User: The target is 8-oxo-dGTP diphosphatase from Bacteria candidate phyla: MSGVINVYKAGGILIKDGKFLVTRSNGKDIFYAPGGRIEQGEDSESALVRELEEELSIRVKKEHLKPFGTFFHPGAGEEHLTIKMDVFLVEAWEGEIAPGNEIEEFLWISSSPPSNIKIGSIFGEEVLPRLKASGLIE

The starting binder is a nanobody, numbered sequentially along its chain: QLQLVESGGGLVQAGGSMRLSCAASGSISGDVMGWHRQAPGKQRELVAAISDEATYYDDSVKGRFTISRDNTKNTVYLQMNSLKVEDTAVYYCARYDFGFDPKAYWGQGTQVTVSS

Co-folded model of the target and the binder:
């Protein structure tokens, strides 16, 4: 029986003034919500807390993470390469957002992002429409 | 911006072995990497893939091919043993997008030709 590769990730939705935060890593041309891989021995909440400190220099308590949804996508259209992302609304954080070494820039965007900005498909196709429908972003 | 350069292809007799390499211009740690192949007149097909924790092999190569990676050298390998004429193809290294974008980033390809 052929194997399957599953990639497990956690992502965070940070909202300020009706806009949500996206980041672009060094050498990439696509923006994603902050987050990353869930490492061995971590749950998704712990992974997100770690990634938010690494990427944005902020500290978040697990109690301020509200489950938003879990999303599954085939990587690059390949049925044997699946990505599972646990997404959380980040209700509060401490510190000023400042990009970590691997983050080239961040932006606050509305549900109608500028046409020159590419957004990753999970956030652009799944998360953003739900945020707009809920009234959490403009 | 990440560039992938394949090497190691060439001509080999059936039953022989060959090792392909894929050098990345930047870090591949944490990425899912793969090898695809495209034979003349056929669609590109996934041959093998690797994450930090797991591997995948197409049934046609399982037991004969081994994918591996060296994150300190930003390199992915495909060891191909017991080669068959039907393994003849251009082999492409792939990096899959973290953000679940439906595309992969590809190298230029390296030709593998297996003669009977």
């Amino acid at each position: 029986m052929s194997g399957v590769i599953n990639v497990y990730k956690a992502g965070g939705i940070l909202i300020k003034d009706g806009k949500f935060l996206v980041t672009r890593s060094n050498g990439k041309d696509i923006f994603y919500a902050p987050g990353g891989r869930i490492e061995q021995g971590e749950d998704s909440e712990s992974a997100l807390v770690r990634e938010l400190e690494e990427e944005l220099s902020i500290r978040v308590k697990k109690e301020h993470l509200k489950p938003f949804g879990t999303f599954f996508h085939p990587g690059a259209g390949e049925e044997h390469l699946t990505i599972k992302m646990d997404v959380f609304l980040v209700e509060a954080w401490e510190g000023e957002i400042a990009p970590g070494n691997e983050i080239e820039e961040f932006l606050w965007i509305s549900s109608s992002p500028p046409s020159n900005i590419k957004i990753g498909s999970i956030f652009g196709e799944e998360v953003l429409p739900r945020l707009k429908a809920s009234g959490l972003i403009e | 911006q990440l560039q992938l350069v394949e090497s190691g292809g060439g001509l080999v007799q059936a039953g022989g072995s060959m090792r392909l390499s894929c050098a990345a211009s930047g870090s591949i740690s944490g990425d899912v990497m793969g090898w695809h192949r495209q034979a003349p007149g056929k669609q590109r097909e996934l041959v093998a893939a690797i994450s930090d924790e797991a591997t995948y092999y197409d049934d046609s190569v399982k037991g004969r091919f081994t994918i591996s990676r060296d994150n300190t050298k930003n390199t992915v390998y495909l060891q191909m043993n017991s080669l068959k004429v039907e393994d003849t193809a251009v082999y492409y290294c792939a990096r899959y997008d973290f953000g679940f974008d439906p595309k992969a980033y590809w190298g230029q390809g390296t030709q593998v030709t297996v003669s009977s």

Model: All structures and outcomes here are a model's predictions, untested by experiment.

User: What comes of changing the binder's tyrosine 56 to glutamine and phenylalanine 98 to glutamate?

Model: Predicted binding is weaker. Originally, Tyr56 in CDR2 rests against target Ser2, Gly3, Ile5 and His80, while Phe98 in CDR3 meets target Lys9. Losing both rings may cost packing, but the variant has no reliable pose to examine.

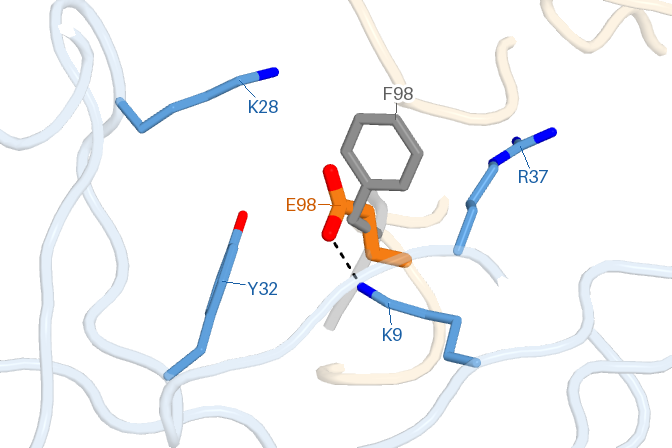
Phenylalanine 98 to glutamate near target Lys9, with the old side chain gray, the new orange and target residues blue. Here and below, any dashes link polar atoms that lie close in one sampled model; the discussion ignores those that don't recur across predictions.

User: And serine 51 to tryptophan with glutamate 53 to alanine?

Model: Predicted binding is about the same. In CDR2, Trp51 reaches target Ile5, Asn6, Val7 and Arg37, where serine only grazes Ile5. Ala53 gives up a salt bridge to that arginine, so gain and loss may cancel.

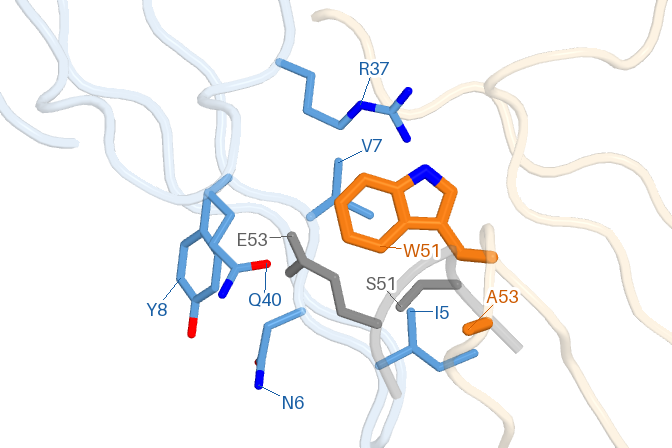
Serine 51 to tryptophan and glutamate 53 to alanine, with target Ile5, Val7 and Arg37.

User: What about tyrosine 57 to lysine and aspartate 101 to threonine?

Model: The calculation has no real preference. The pose shifts: Thr101 hydrogen-bonds to target Glu125, but binder Asp97 loses its bond to target Tyr32. Lys57 finds no lasting partner.

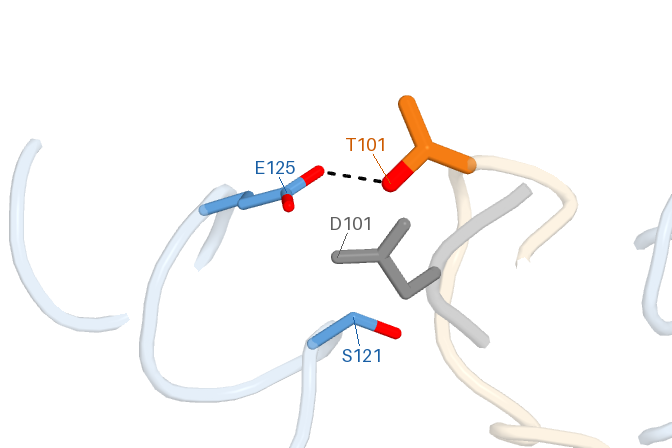
Aspartate 101 to threonine near target Ser121 and Glu125, with the old binder overlaid on the new pose.

User: Aspartate 58 to glycine and arginine 95 to lysine?

Model: Predicted binding holds level. Position 58 has no stable contact either way. Lys95 avoids the like-charge encounter between binder Arg95 and target Lys28, without evident benefit.

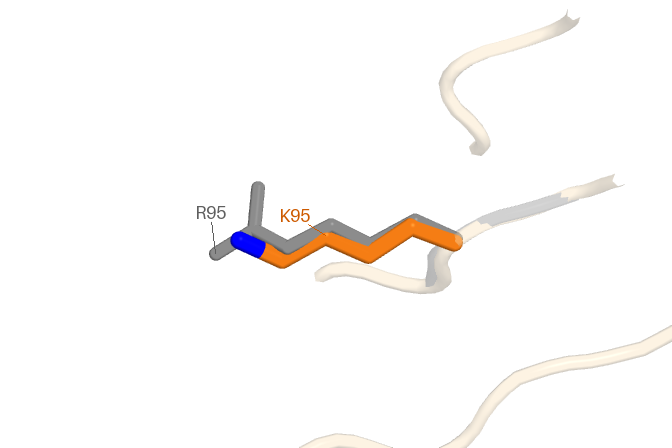
Arginine 95 to lysine, with the old binder overlaid on the new pose and no target residue close enough to draw.

User: How do aspartate 97 to glutamate and phenylalanine 98 to tyrosine fare?

Model: This design is less likely to bind, by the model. The original CDR3 residues hydrogen-bond to target Tyr32 and Lys9, the latter through the binder's backbone. Slightly larger side chains may not fit, though the variant's placement is too uncertain to tell.

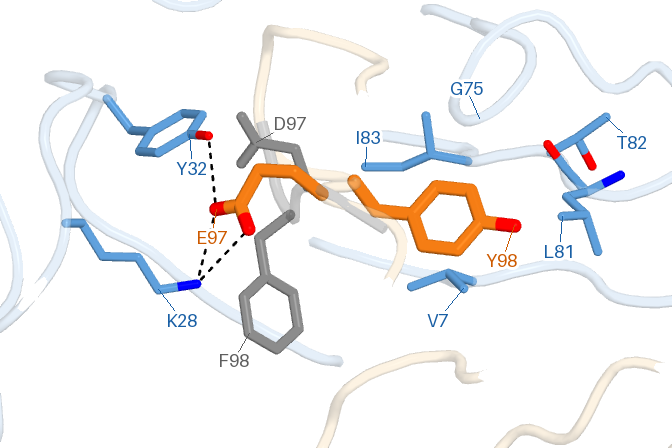
Aspartate 97 to glutamate and phenylalanine 98 to tyrosine, with target Val7, Tyr32 and Leu81.

User: And alanine 49 to tyrosine with aspartate 52 to glutamate?

Model: The pair is disfavored by the calculation. In CDR2, Ala49 only brushes target Ile5 and Leu81, as Asp52 does target Arg37. No dependable pose emerges for the variant, so crowding is only a guess.

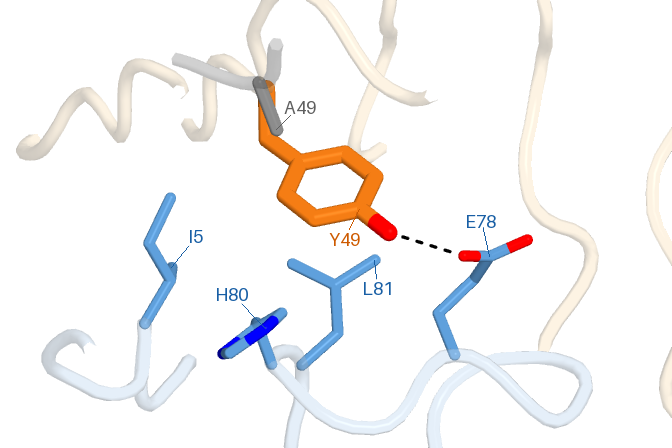
Alanine 49 to tyrosine, with target Ile5, His80 and Leu81.

User: Aspartate 101 to leucine and lysine 103 to tryptophan?

Model: It is a poorer predicted binder, so the starting design remains the running best. The charged CDR3 originals skim target Ala76 and its surroundings. Their hydrophobic replacements yield no trustworthy pose, leaving the cause open.

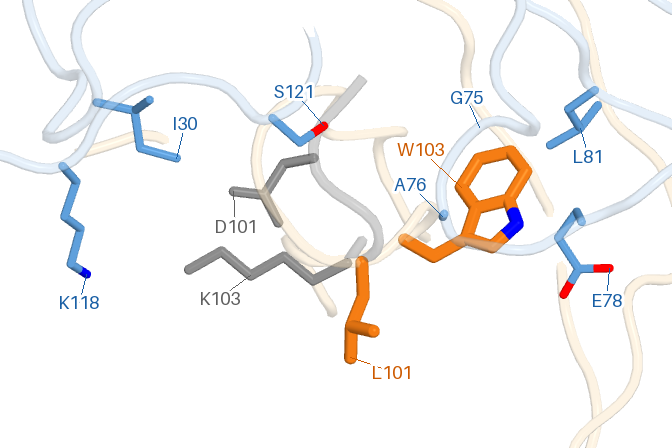
Aspartate 101 to leucine and lysine 103 to tryptophan, overlaid on the earlier pose near target Ile30, Ala76 and Ser121.

User: What about phenylalanine 98 to methionine and glycine 99 to aspartate?

Model: Predicted binding is stronger, and this becomes the running best. Whereas Phe98 lies against target Lys9, Met98 settles among target Val7, Gly75, Leu81 and Ile83. Asp99 forms a salt bridge to the lysine, which glycine hardly reaches. Flexible methionine plausibly suits that hydrophobic patch, though either change could be responsible.

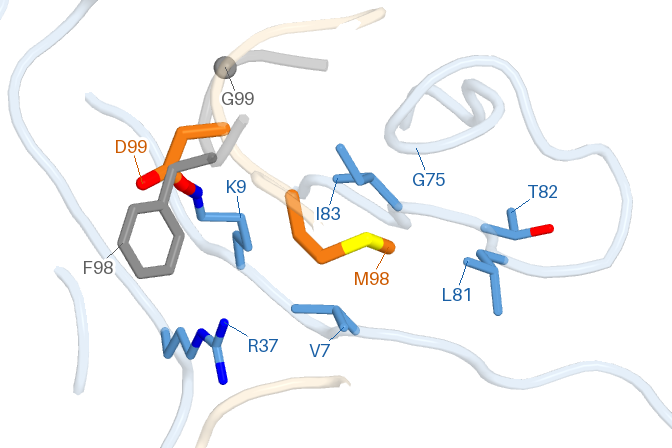
Phenylalanine 98 to methionine and glycine 99 to aspartate, with target Val7, Lys9 and Leu81.

User: Glycine 30 to threonine and phenylalanine 100 to tyrosine?

Model: Predicted binding is essentially unchanged. Position 30 in CDR1 bonds to target Arg37 through its backbone, which threonine preserves. Tyr100 trades packing against target Ile30 and Tyr32 for a hydrogen bond to Ser25, perhaps an even exchange.

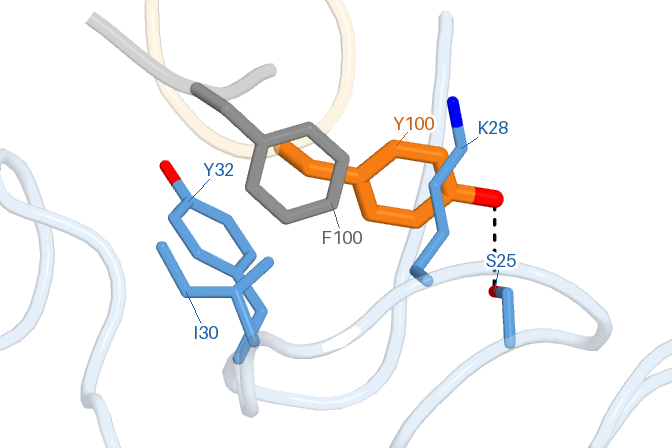
Phenylalanine 100 to tyrosine, with target Ser25, Lys28 and Tyr32.

User: How about tyrosine 56 to isoleucine and phenylalanine 100 to glutamate?

Model: This design is predicted to bind more tightly, and both changes carry forward. Ile56 loses the hydrogen bond to target His80 but adds packing against Met1 and Val4, while binder Tyr57 gains backbone bonds to target Ser2.

Glu100 leaves target Lys28 and Ile30, keeps Tyr32, and reaches His73 and Gly120 through Ile122, bonding to the backbone of Ile122. A helix begins there, which may suit a negative charge. The trial does not separate the two contributions.

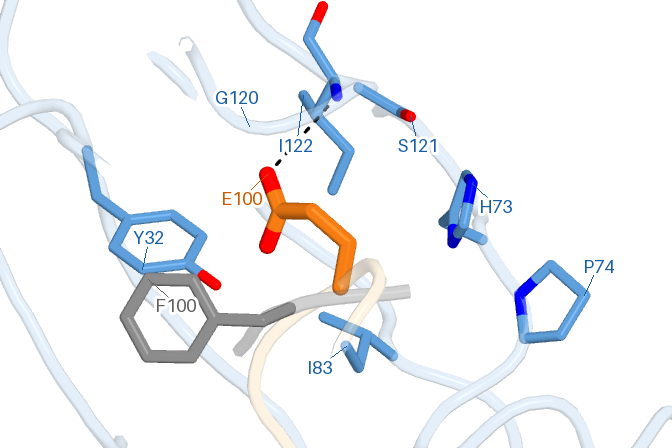
Phenylalanine 100 to glutamate, with target Tyr32, His73, Ser121 and Ile122.

User: And aspartate 99 to phenylalanine with alanine 104 to tryptophan?

Model: Predicted binding is much weaker. Phe99 stays against target Tyr32 but forfeits salt bridges to Lys9 and Lys28. Trp104 reaches target Glu78 and Leu81, unlike alanine, and the pose shifts. Either lost charge or added bulk could be to blame.

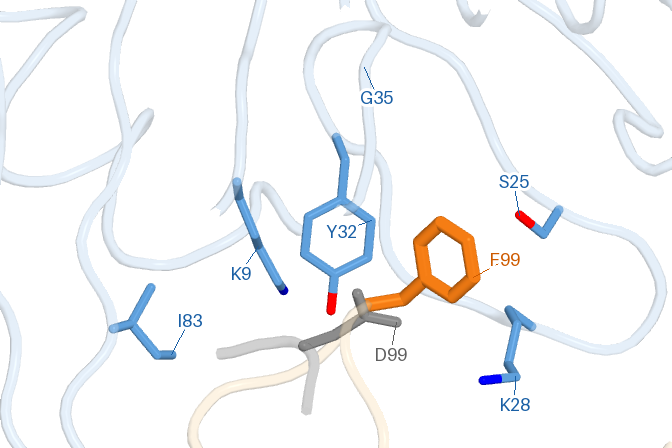
Aspartate 99 to phenylalanine, with target Lys9, Lys28 and Tyr32.

User: What if aspartate 99 to phenylalanine comes with proline 102 to glycine?

Model: That pair is favored by the calculation and gives the new running best. Phe99 replaces the salt bridges with packing against target Lys28 and Tyr32. Gly102 gives up proline's contact with target Ile30 but may let CDR3 relax. Since Phe99 is in both trials, the previous setback probably reflects Trp104, or a need for glycine alongside the new ring.

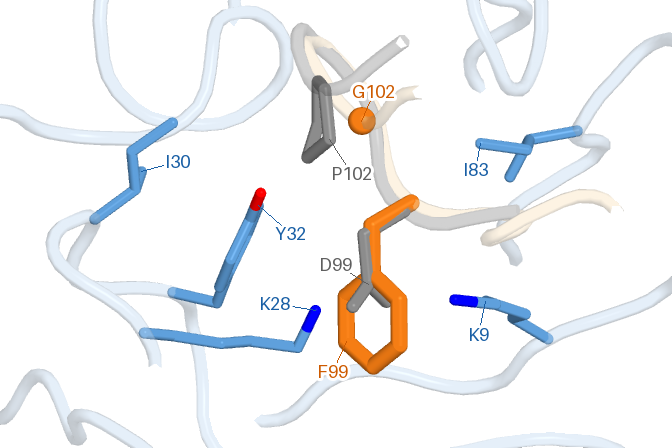
Aspartate 99 to phenylalanine and proline 102 to glycine, with target Lys28, Ile30 and Tyr32.

User: Isoleucine 50 to tyrosine and alanine 54 to valine?

Model: The result is a far poorer predicted binder. Both CDR2 originals graze target Ile5, as does Tyr50, while Val54 makes fuller contact. Elsewhere, binder Val32 loses target Leu81, and binder Glu100 loses target His73 and Gly120, suggesting that the extra bulk disturbs the fit indirectly.

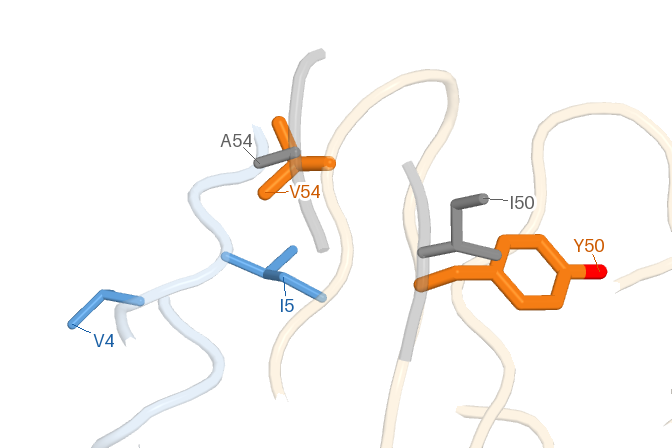
Isoleucine 50 to tyrosine and alanine 54 to valine, with target Val4 and Ile5.

User: What about isoleucine 56 to glutamine and glycine 102 to isoleucine?

Model: By the model, this is much less likely to bind. Gln56 gains a bond to the backbone of target Gly3 but loses Val4. Ile102 presses against target Lys28 and Tyr32, whereas glycine makes little contact. Polarity at 56 or lost flexibility at 102 may outweigh those additions.

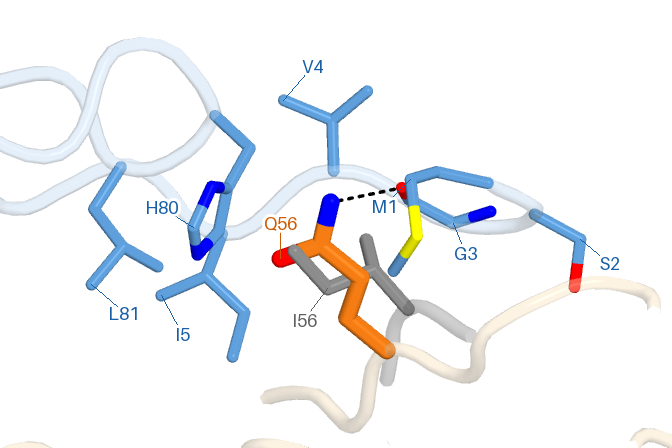
Isoleucine 56 to glutamine, with target Gly3, Val4 and His80.

User: And isoleucine 56 to phenylalanine with lysine 103 to isoleucine?

Model: It is predicted to bind more weakly. Phe56 loses target Met1 and Val4, and the backbone pairing of binder Tyr57 with target Ser2 disappears. Position 103 remains peripheral. The ring may fit less well than isoleucine, though that change is not isolated.

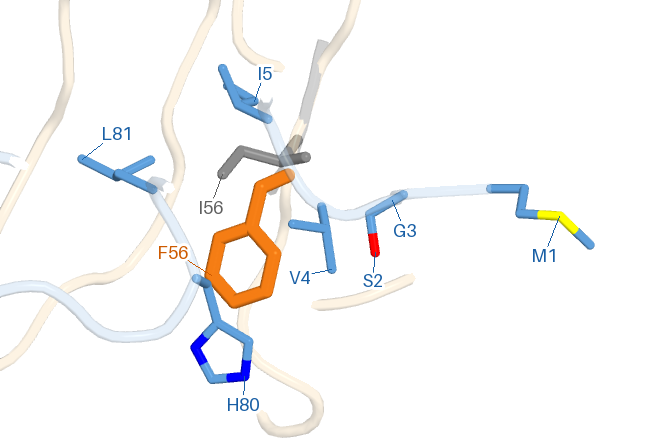
Isoleucine 56 to phenylalanine, with target Met1, Val4 and Ile5.

User: Glutamate 53 to leucine and tyrosine 57 to leucine?

Model: Predicted binding is comparable, so the running best stands. Position 53 contributes little contact either way. Leu57 loses the backbone bonds to target Ser2, but binder Asp59 and Lys62 bond to that serine instead, possibly compensating.

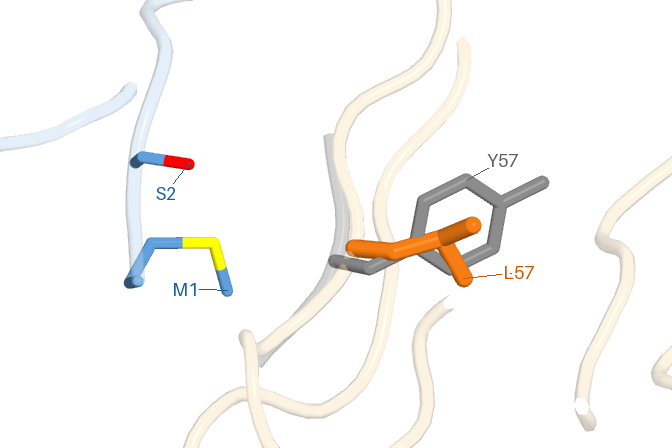
Tyrosine 57 to leucine, with target Met1 and Ser2.

User: How do alanine 49 to glutamine and glutamate 53 to lysine fare?

Model: The calculation disfavors them. Gln49 meets target Leu81 more fully than alanine does, and Lys53 has no stable partner. Meanwhile, binder Ile56 loses target Val4 and binder Tyr57 loses its bonds to target Ser2, which may explain the decline.

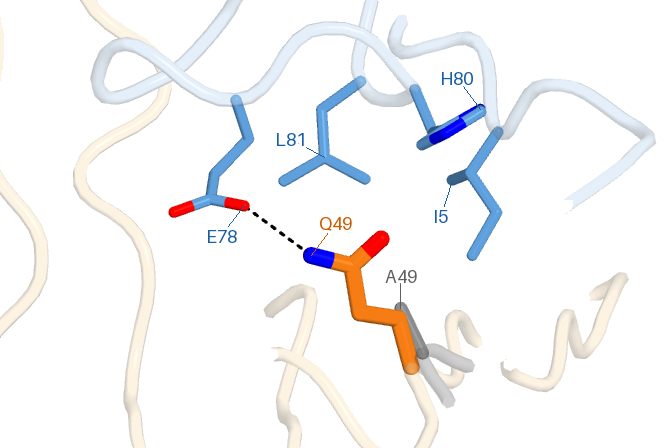
Alanine 49 to glutamine, with target Ile5, His80 and Leu81.

User: Which design is best overall?

Model: The design carrying Ile56, Met98, Phe99, Glu100 and Gly102 is a far better predicted binder than the start, with a confidently modelled interface. Its sequence is: QLQLVESGGGLVQAGGSMRLSCAASGSISGDVMGWHRQAPGKQRELVAAISDEATIYDDSVKGRFTISRDNTKNTVYLQMNSLKVEDTAVYYCARYDMFEDGKAYWGQGTQVTVSS

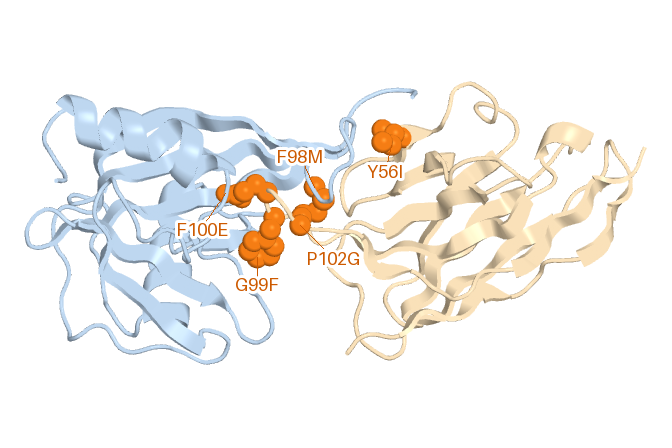
The whole final complex, with the target pale blue, the binder pale orange and side chains that differ from the start as orange spheres.

User: What does this target want from a binder?

Model: The predictions favor two main areas of contact. In CDR2, a branched hydrophobic side chain at 56 covers the target's N-terminal residues and His80, while the backbone at 57 pairs with target Ser2.

In CDR3, they favor a flexible hydrophobic residue at 98 against target Val7 and Leu81, an aromatic at 99 against target Lys28 and Tyr32 together with glycine at 102, and glutamate at 100 beside the target's Ser121 and Ile122. Retained residues complete the surface: Tyr96 lies against target Ala76, Glu78 and Leu81, Asp97 forms a salt bridge with target Lys28, and Asp101 hydrogen-bonds to target Ser121.

The calculation disfavors designs with glutamine or phenylalanine at binder position 56, or extra bulk at 49, 50, 54, 102 or 104. Because the changes come in pairs, these are cautions rather than rules for single positions. New contacts tend not to help predicted binding when the existing fit around binder positions 56, 57 or 100 loosens.